# Nanobody design against an ASCH domain-containing protein

Target, an ASCH domain-containing protein: MKALTVKQPWALAIILDGKDVENRSRPTKYRGQLYIHAGKGWAPEGSDTVFQLTGVHYSTGSLAHGMVIGTVDLIDCHHASECADWAETGSACSEWALADQWHWILTNPRALACPFPEKGKLGLWNLAEVP

Starting nanobody (VHH), with residues numbered sequentially along each chain: QVQLVESGGGLVQAEGSLRLSCLVSGDSFDLLAIGWYRQAPGKQREFVARIIIFAGNQYADSVRGRFTISKDNSKKTLYLQMGSLQPEDTAVYYCRLDIEGTYWGQGTQVTVSS

Predicted starting complex, target first:
């Protein structure tokens, strides 16, 4: 199964807080189930963005790192320039979407029953399936 | 299958206290996140408090300092200790569990009179 390493707090926001777009500099043709791996990095704007959209506060000192925490379904991928709503509203397909990025569209977030430690890798990578 | 049963709601005077409980049935209490949401009449359901196994406890700004979330793994029970209650805290309080899906309880009514 494919996995994607995501900086905190974005990784938890995907699984718990309705973040349905992952912004990337590169596209993918992969579609299907995807492990979300919480990497060791921190996204500096992440806490404020999550708070503004959801009312949830995240702090850097309390977040899981180096862990597989959940799964999503990757159902679509498009560039912001091709986003249907961008030209009319100035907002993309989602409140989580950014300009000048590829929007990886995520659905069906599912937290793992037993999150587990794992080393992250760049881009999409292969993780041995957990039975 | 997972089931969530909330209890401990009721009518209380302003500045009073209540303790909510959420009993989790099944094998799922060893989990990523468990917490409380609430919905006042005519409003959207909103976040109140959550325990994340790797991230500690989170609170909405409106309840920080007044509410305390905790859990007892041996009893498979989540708690919300609510203090300094105000009429604005009046809502149905829902337990939410995130494990291989999202599960909601049926809710417990909290009514705070002035």

All structures and binding effects here are computed predictions, not measurements.

## D30M and R96S

What D30M and R96S do together, basically, is sharply reduce predicted binding. Binder position 30, in CDR1, only grazes target A113 as either aspartate or methionine. In CDR3, R96 hydrogen-bonds to the backbone of target L16, whereas the much shorter serine makes no lasting contact.

Elsewhere, binder L32 gains packing against target I69 and P115, and binder Q58 against target Y58, while binder E100 loses its packing against target A113. Removing the arginine may unsettle the interface, but the two changes cannot be separated. The starting design remains the incumbent, the design each new mutant is built from and compared with.

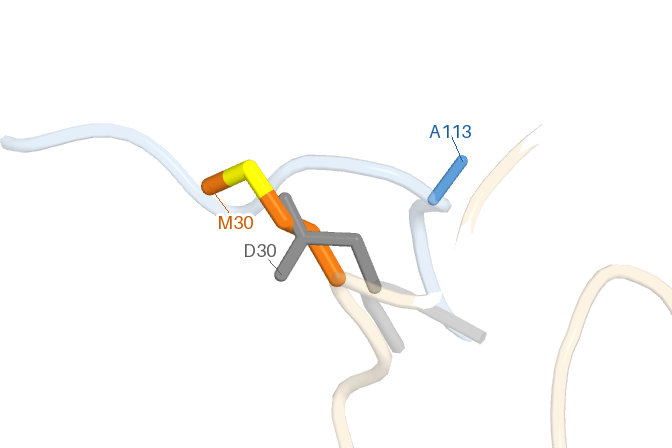
D30M beside target A113, with the old side chain in gray, the new one in orange and target residues in blue. In every panel, a dashed line is a polar contact in that particular model; the discussion ignores those that don't recur across predictions.

## G101R

Under G101R, predicted binding to the target is about the same. This CDR3 glycine sits at the fringe of the interface, brushing target R110 and A111. The arginine finds no stable partner, and neighboring binder E100 stops packing against target A113. A positive side chain has little to gain beside target R110 and can presumably turn toward solvent. The incumbent stays.

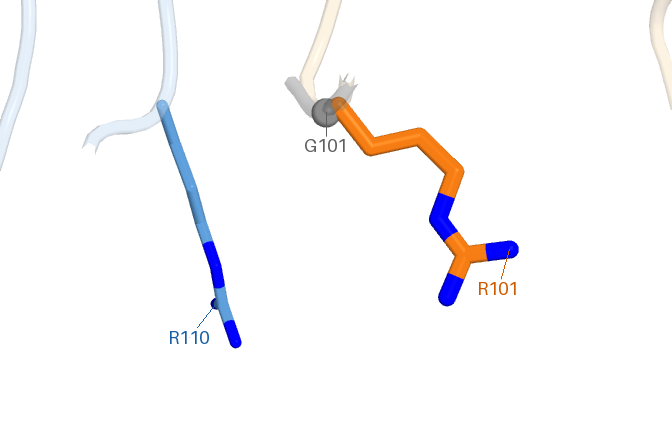
G101R with target R110.

## Q58N

Note: Q58N is expected to weaken the complex with the target. Binder Q58, in CDR2, hydrogen-bonds to the backbone of target H57, and asparagine keeps that bond with a side chain one carbon shorter. What disappears is the hydrogen bond from binder framework residue D61 to the same histidine. The shorter amide may hold this target loop in a position that suits D61 less well. Q58 is kept.

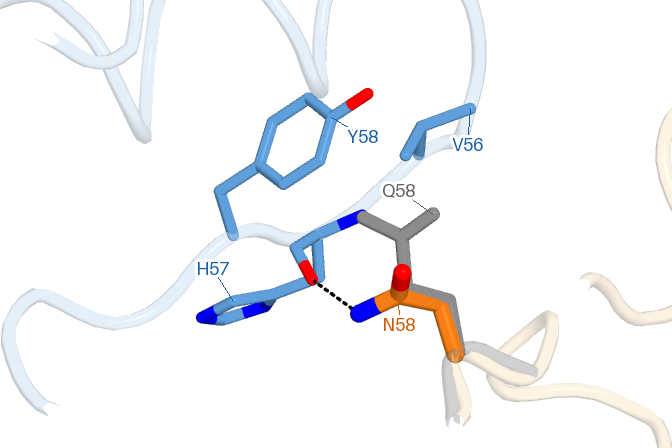
Q58N with target V56, H57 and Y58.

## R50H, A55G and G56K

What the CDR2 changes R50H, A55G and G56K do is greatly reduce predicted binding. The mutant cannot be placed on the target reliably, so only the old contacts can be read.

Binder R50 lies against target L16, forms a salt bridge with target D17 and hydrogen-bonds to target Y58. Histidine is shorter and mostly uncharged, making it a poor substitute. Binder A55 only skims target S62 and L63, and binder G56 only S62. R50H is therefore the likeliest cause, although moving a glycine could also reshape the loop. None of these changes is kept.

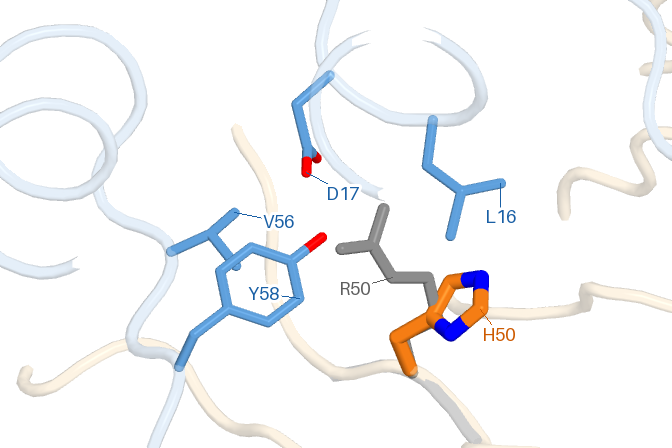
R50H, laid onto the incumbent's pose, with target L16, D17, V56 and Y58.

## A55L, G56A and D98W

Under A55L, G56A and D98W, predicted binding is better. In CDR2, leucine at 55 turns a glancing touch into real packing against target S62 and L63, while alanine at 56 has no persistent contact. In CDR3, W98 rests against target L16 as D98 did, and adds a hydrogen bond to its backbone. Tryptophan offers a broad nonpolar face and a hydrogen-bond donor, a more natural match for a leucine and its carbonyl than a carboxylate is.

Binder R96 loses its own bond to the L16 backbone, so W98 may be taking over that role, and binder E100 no longer packs against target A113. L55 and W98 are both plausible contributors, but neither is tested alone. This mutant becomes the incumbent, with all three changes.

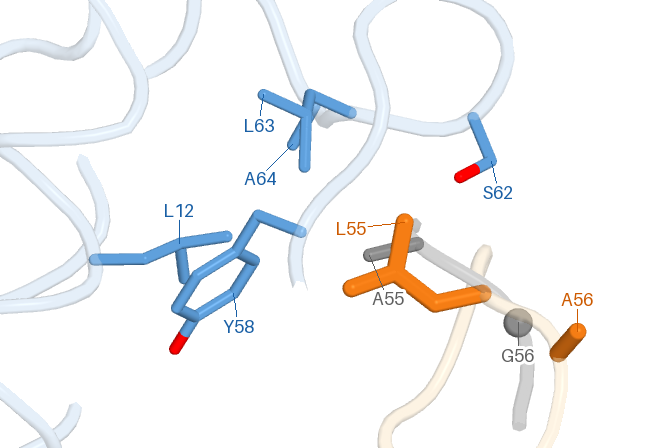
A55L and G56A with target L12, Y58, S62, L63 and A64.

## E100R

Note: E100R is expected to weaken the complex. Binder E100, in CDR3, forms a backbone-to-backbone hydrogen bond with target A111. With arginine that bond is gone, leaving only faint contact with target P109, R110 and A111. A backbone bond needs no particular side chain, but it does need the two chains aligned. A long, positive side chain near target R110 may push them out of register. The incumbent keeps E100.

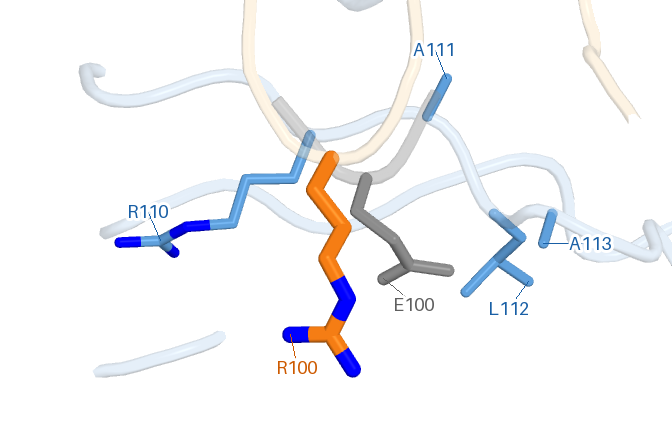
E100R with target R110, A111, L112 and A113.

## R50Y, R96W and T102I

What R50Y, R96W and T102I do, basically, is cut predicted binding severely, leaving no dependable model of the complex. Tyrosine at binder position 50 cannot reproduce the salt bridge to target D17. In CDR3, R96 by now only brushes target L16, and T102 has no regular contact. The change at 50 has the most to disrupt, though a bulky tryptophan at 96 could also crowd the loop. The incumbent stands.

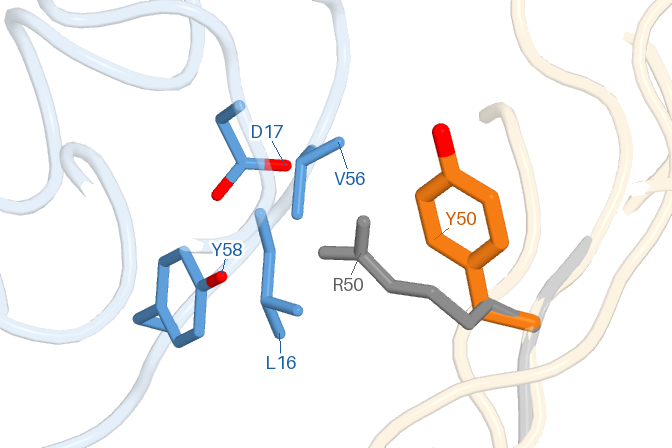
R50Y, superposed on the incumbent's pose, with target L16, D17, V56 and Y58.

## I99F

Under I99F, binding is predicted to be better. In the incumbent, this CDR3 isoleucine makes only light contact with target A111 and A113, and the phenylalanine does the same, so the contacts do not explain the gain. A flat ring may cover these small nonpolar residues better or steady the loop, but that is conjecture. F99 is carried forward in the new incumbent.

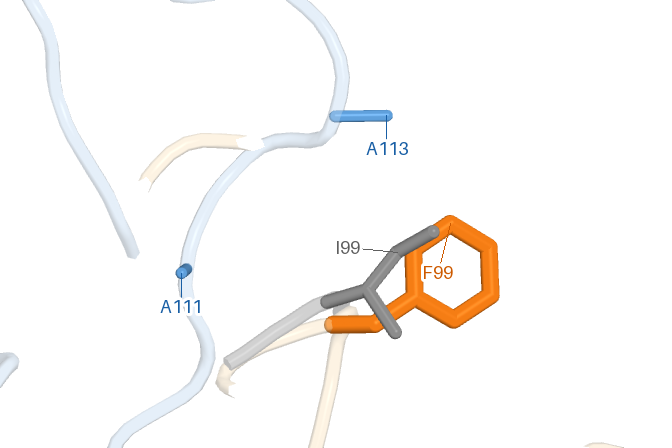
I99F with target A111 and A113.

## I52F and R96W

Note: I52F with R96W is expected to weaken the complex greatly, and no trustworthy binding pose emerges. Binder I52, in CDR2, sits against target L16, which binder R96 also touches lightly. Both changes put large rings beside a leucine already surrounded by binder L32, A33, R50 and W98. Overcrowding is a reasonable guess, but either change could be responsible. Both are dropped.

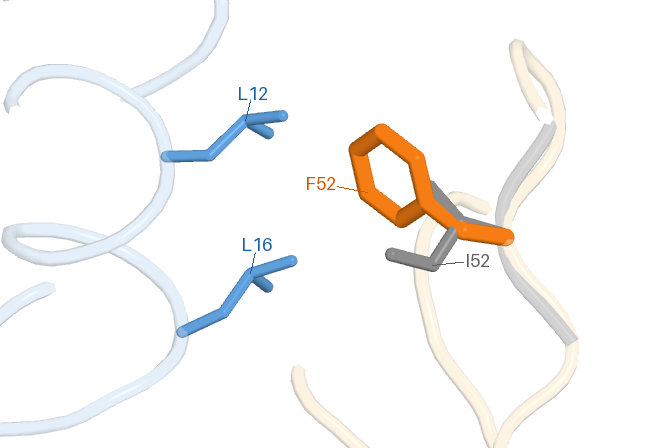
I52F, laid onto the incumbent's pose, with target L12 and L16.

## I52V and G101E

What I52V and G101E do is boost predicted binding. Valine at binder position 52 keeps the contact with target L16 using one carbon fewer. At 101, a glycine that just reaches target P109 and R110 becomes a glutamate that forms a salt bridge with R110.

The new charge pair is the most visible explanation, and it fits the lack of any gain from arginine at 101. A better fit of valine against L16 may also contribute. Both changes enter the incumbent.

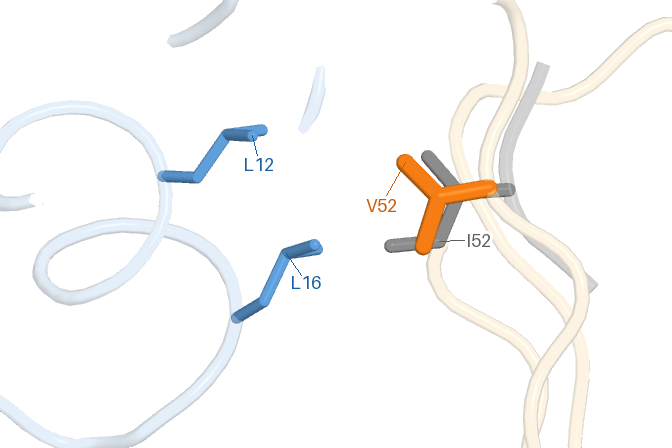
I52V with target L12 and L16.

## F99Y and E101D

Under F99Y and E101D, predicted binding is essentially unaffected. In the current incumbent, binder F99 lies firmly against target A113, and tyrosine does likewise. Aspartate at 101 preserves the salt bridge with target R110 despite its shorter reach. The ring and the negative charge seem to matter more than the exact residues that supply them. The incumbent retains F99 and E101.

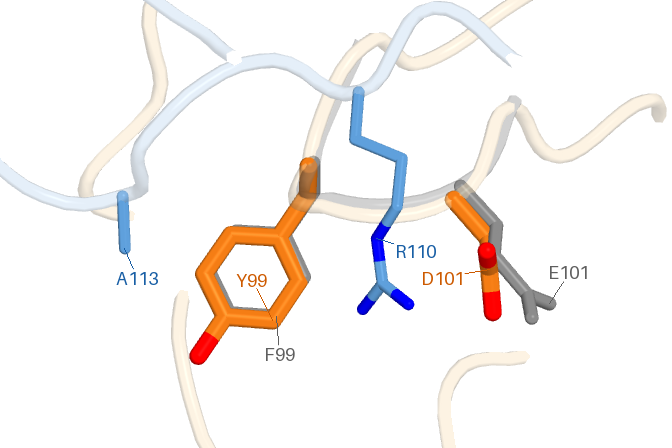
F99Y and E101D with target R110 and A113.

## R50Y

Note: R50Y alone is expected to weaken the complex drastically, to the point that the nanobody has no reliable placement. Arginine here combines a nonpolar stem against target L16 with a charged tip that engages target D17 and Y58. Tyrosine can pack and hydrogen-bond, but it is rigid and has no positive charge.

This mutant isolates position 50 and suggests that R50Y would be enough to account for the earlier result with R96W and T102I. R50 stays.

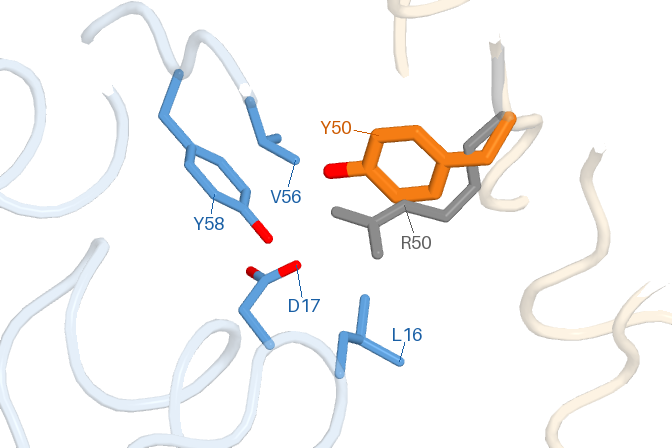
R50Y, placed in the incumbent's pose, with target L16, D17, V56 and Y58.

## R50L, L55R and E101V

What R50L, L55R and E101V do is reduce predicted binding steeply, with no credible pose for the mutant. Leucine at 50 could still suit target L16 but offers nothing to target D17 or Y58. Arginine at 55 brings a charge to where leucine rests against target S62 and L63, and valine at 101 cannot pair with target R110. Losing R50 may be sufficient, so this says little about the other two positions. The incumbent is unchanged.

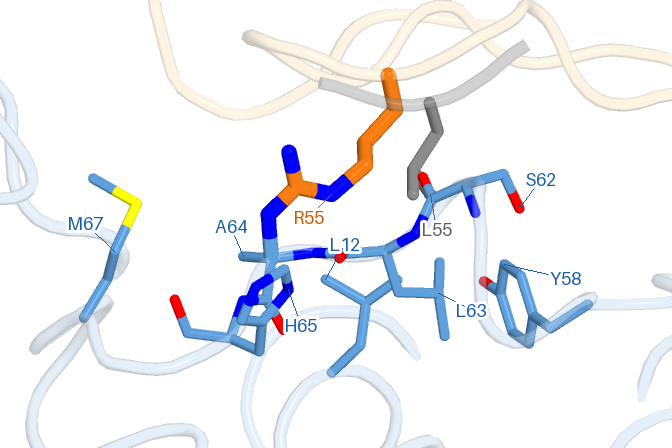
L55R with target L12, Y58, S62, L63, A64, H65 and M67.

## D30E, R50G and F54D

Under D30E, R50G and F54D, predicted binding is far worse, and the modelled pose is too uncertain to interpret. D30E is a conservative change at a position that scarcely meets target A113. R50G removes the entire side chain serving target L16, D17 and Y58. F54D, in CDR2, puts a carboxylate in place of a ring that leans on the nonpolar target M67. Either of the last two could do harm, and none of the three is kept.

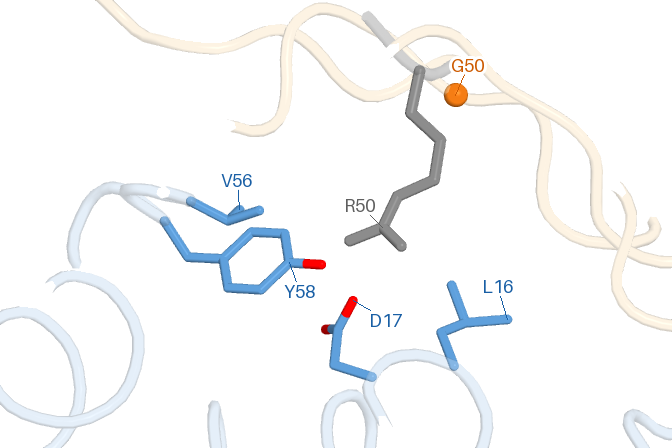
R50G with target L16, D17, V56 and Y58.

## R50D and F99W

Note: R50D with F99W is expected to leave a much weaker complex, again without a well-defined pose. Aspartate at binder position 50 would put a negative charge near target D17, replacing attraction with likely repulsion. Tryptophan at 99 enlarges the ring that lies on target A113, but its effect cannot be judged alongside the loss of R50. The incumbent stays.

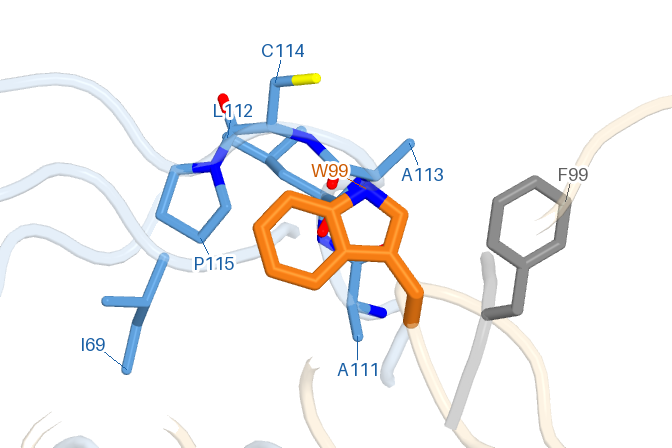
F99W, laid onto the incumbent's pose, with target I69, A111, L112, A113, C114 and P115.

## I53K

What I53K does, basically, is leave predicted binding about as it was. Binder I53, in CDR2, sits against target P115. Lysine gives up that packing and instead hydrogen-bonds to the backbone of target A113. The nonpolar and polar contacts appear to be roughly an even trade. I53 is retained.

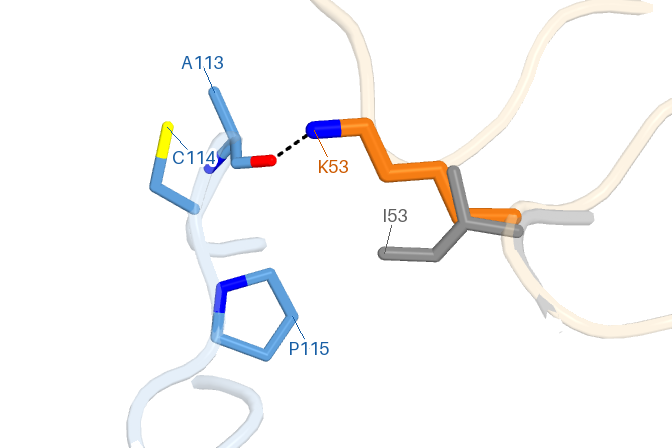
I53K with target A113, C114 and P115.

## N57D and E100G

Under N57D and E100G, predicted binding is much the same. Binder position 57, in CDR2, has no consistent target contact as either residue. In this incumbent, E100 forms a salt bridge with target R110 as well as its backbone bond to target A111. Glycine loses the salt bridge but keeps the backbone bond.

Set beside E100R, which loses that bond, this suggests that backbone alignment matters more than the acid at 100, perhaps because binder E101 is also there to pair with R110. Neither change is adopted.

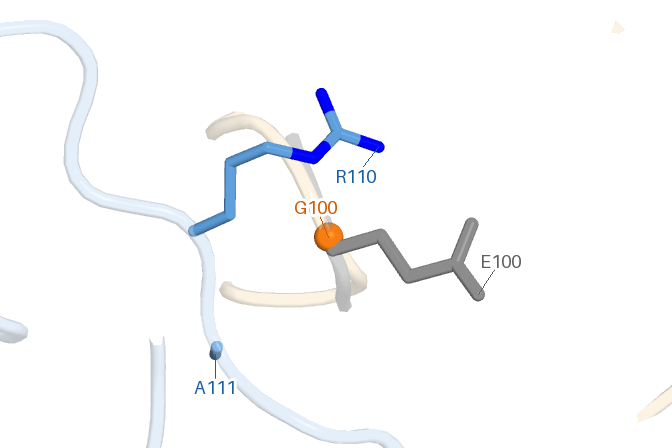
E100G with target R110 and A111.

## The final design

The best design overall carries I52V, A55L, G56A, D98W, I99F and G101E. Its predicted binding is far better than that of the starting nanobody, and its interface is modelled with confidence.

Final sequence: QVQLVESGGGLVQAEGSLRLSCLVSGDSFDLLAIGWYRQAPGKQREFVARIVIFLANQYADSVRGRFTISKDNSKKTLYLQMGSLQPEDTAVYYCRLWFEETYWGQGTQVTVSS

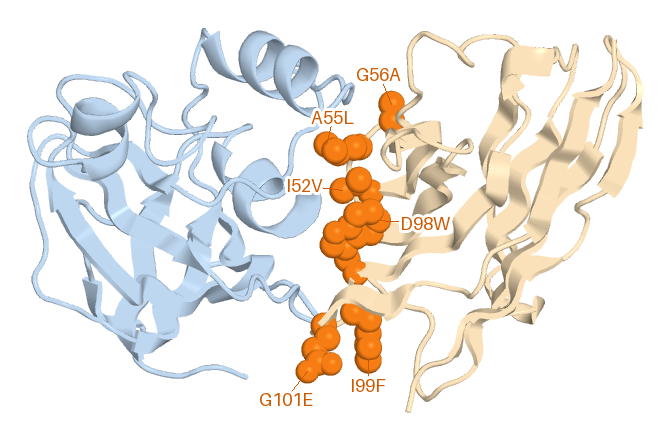
The final complex, with the target in pale blue, the binder in pale orange and the side chains that differ from the start as orange spheres.

## What this target wants from a binder

The predictions favor a binder built around target L16 and D17. Arginine at binder position 50 serves both and also reaches target Y58. Every mutant that replaces it loses a reliable pose, including R50Y alone. Around L16, the preferred design has nonpolar L32 and A33, a compact V52, and W98, which also bonds to the backbone. V52 and W98 each arrive with other changes, so their individual value is inferred.

Along target R110 to A113, the predictions favor an aromatic residue at binder 99, the backbone bond from 100 to target A111, and an acid at 101 facing R110. In CDR2, the final design uses nonpolar F54 against target M67 and L55 against target S62 and L63, while position 53 accepts isoleucine or lysine. Glutamine is preferred to asparagine at binder 58, where it shares target H57 with framework D61, and framework F47 covers target V56.

The changes to avoid are replacing R50, shortening Q58 and putting arginine at 100. Replacing R96 or placing a large ring at 52 also looks risky, although those changes appear only in combination.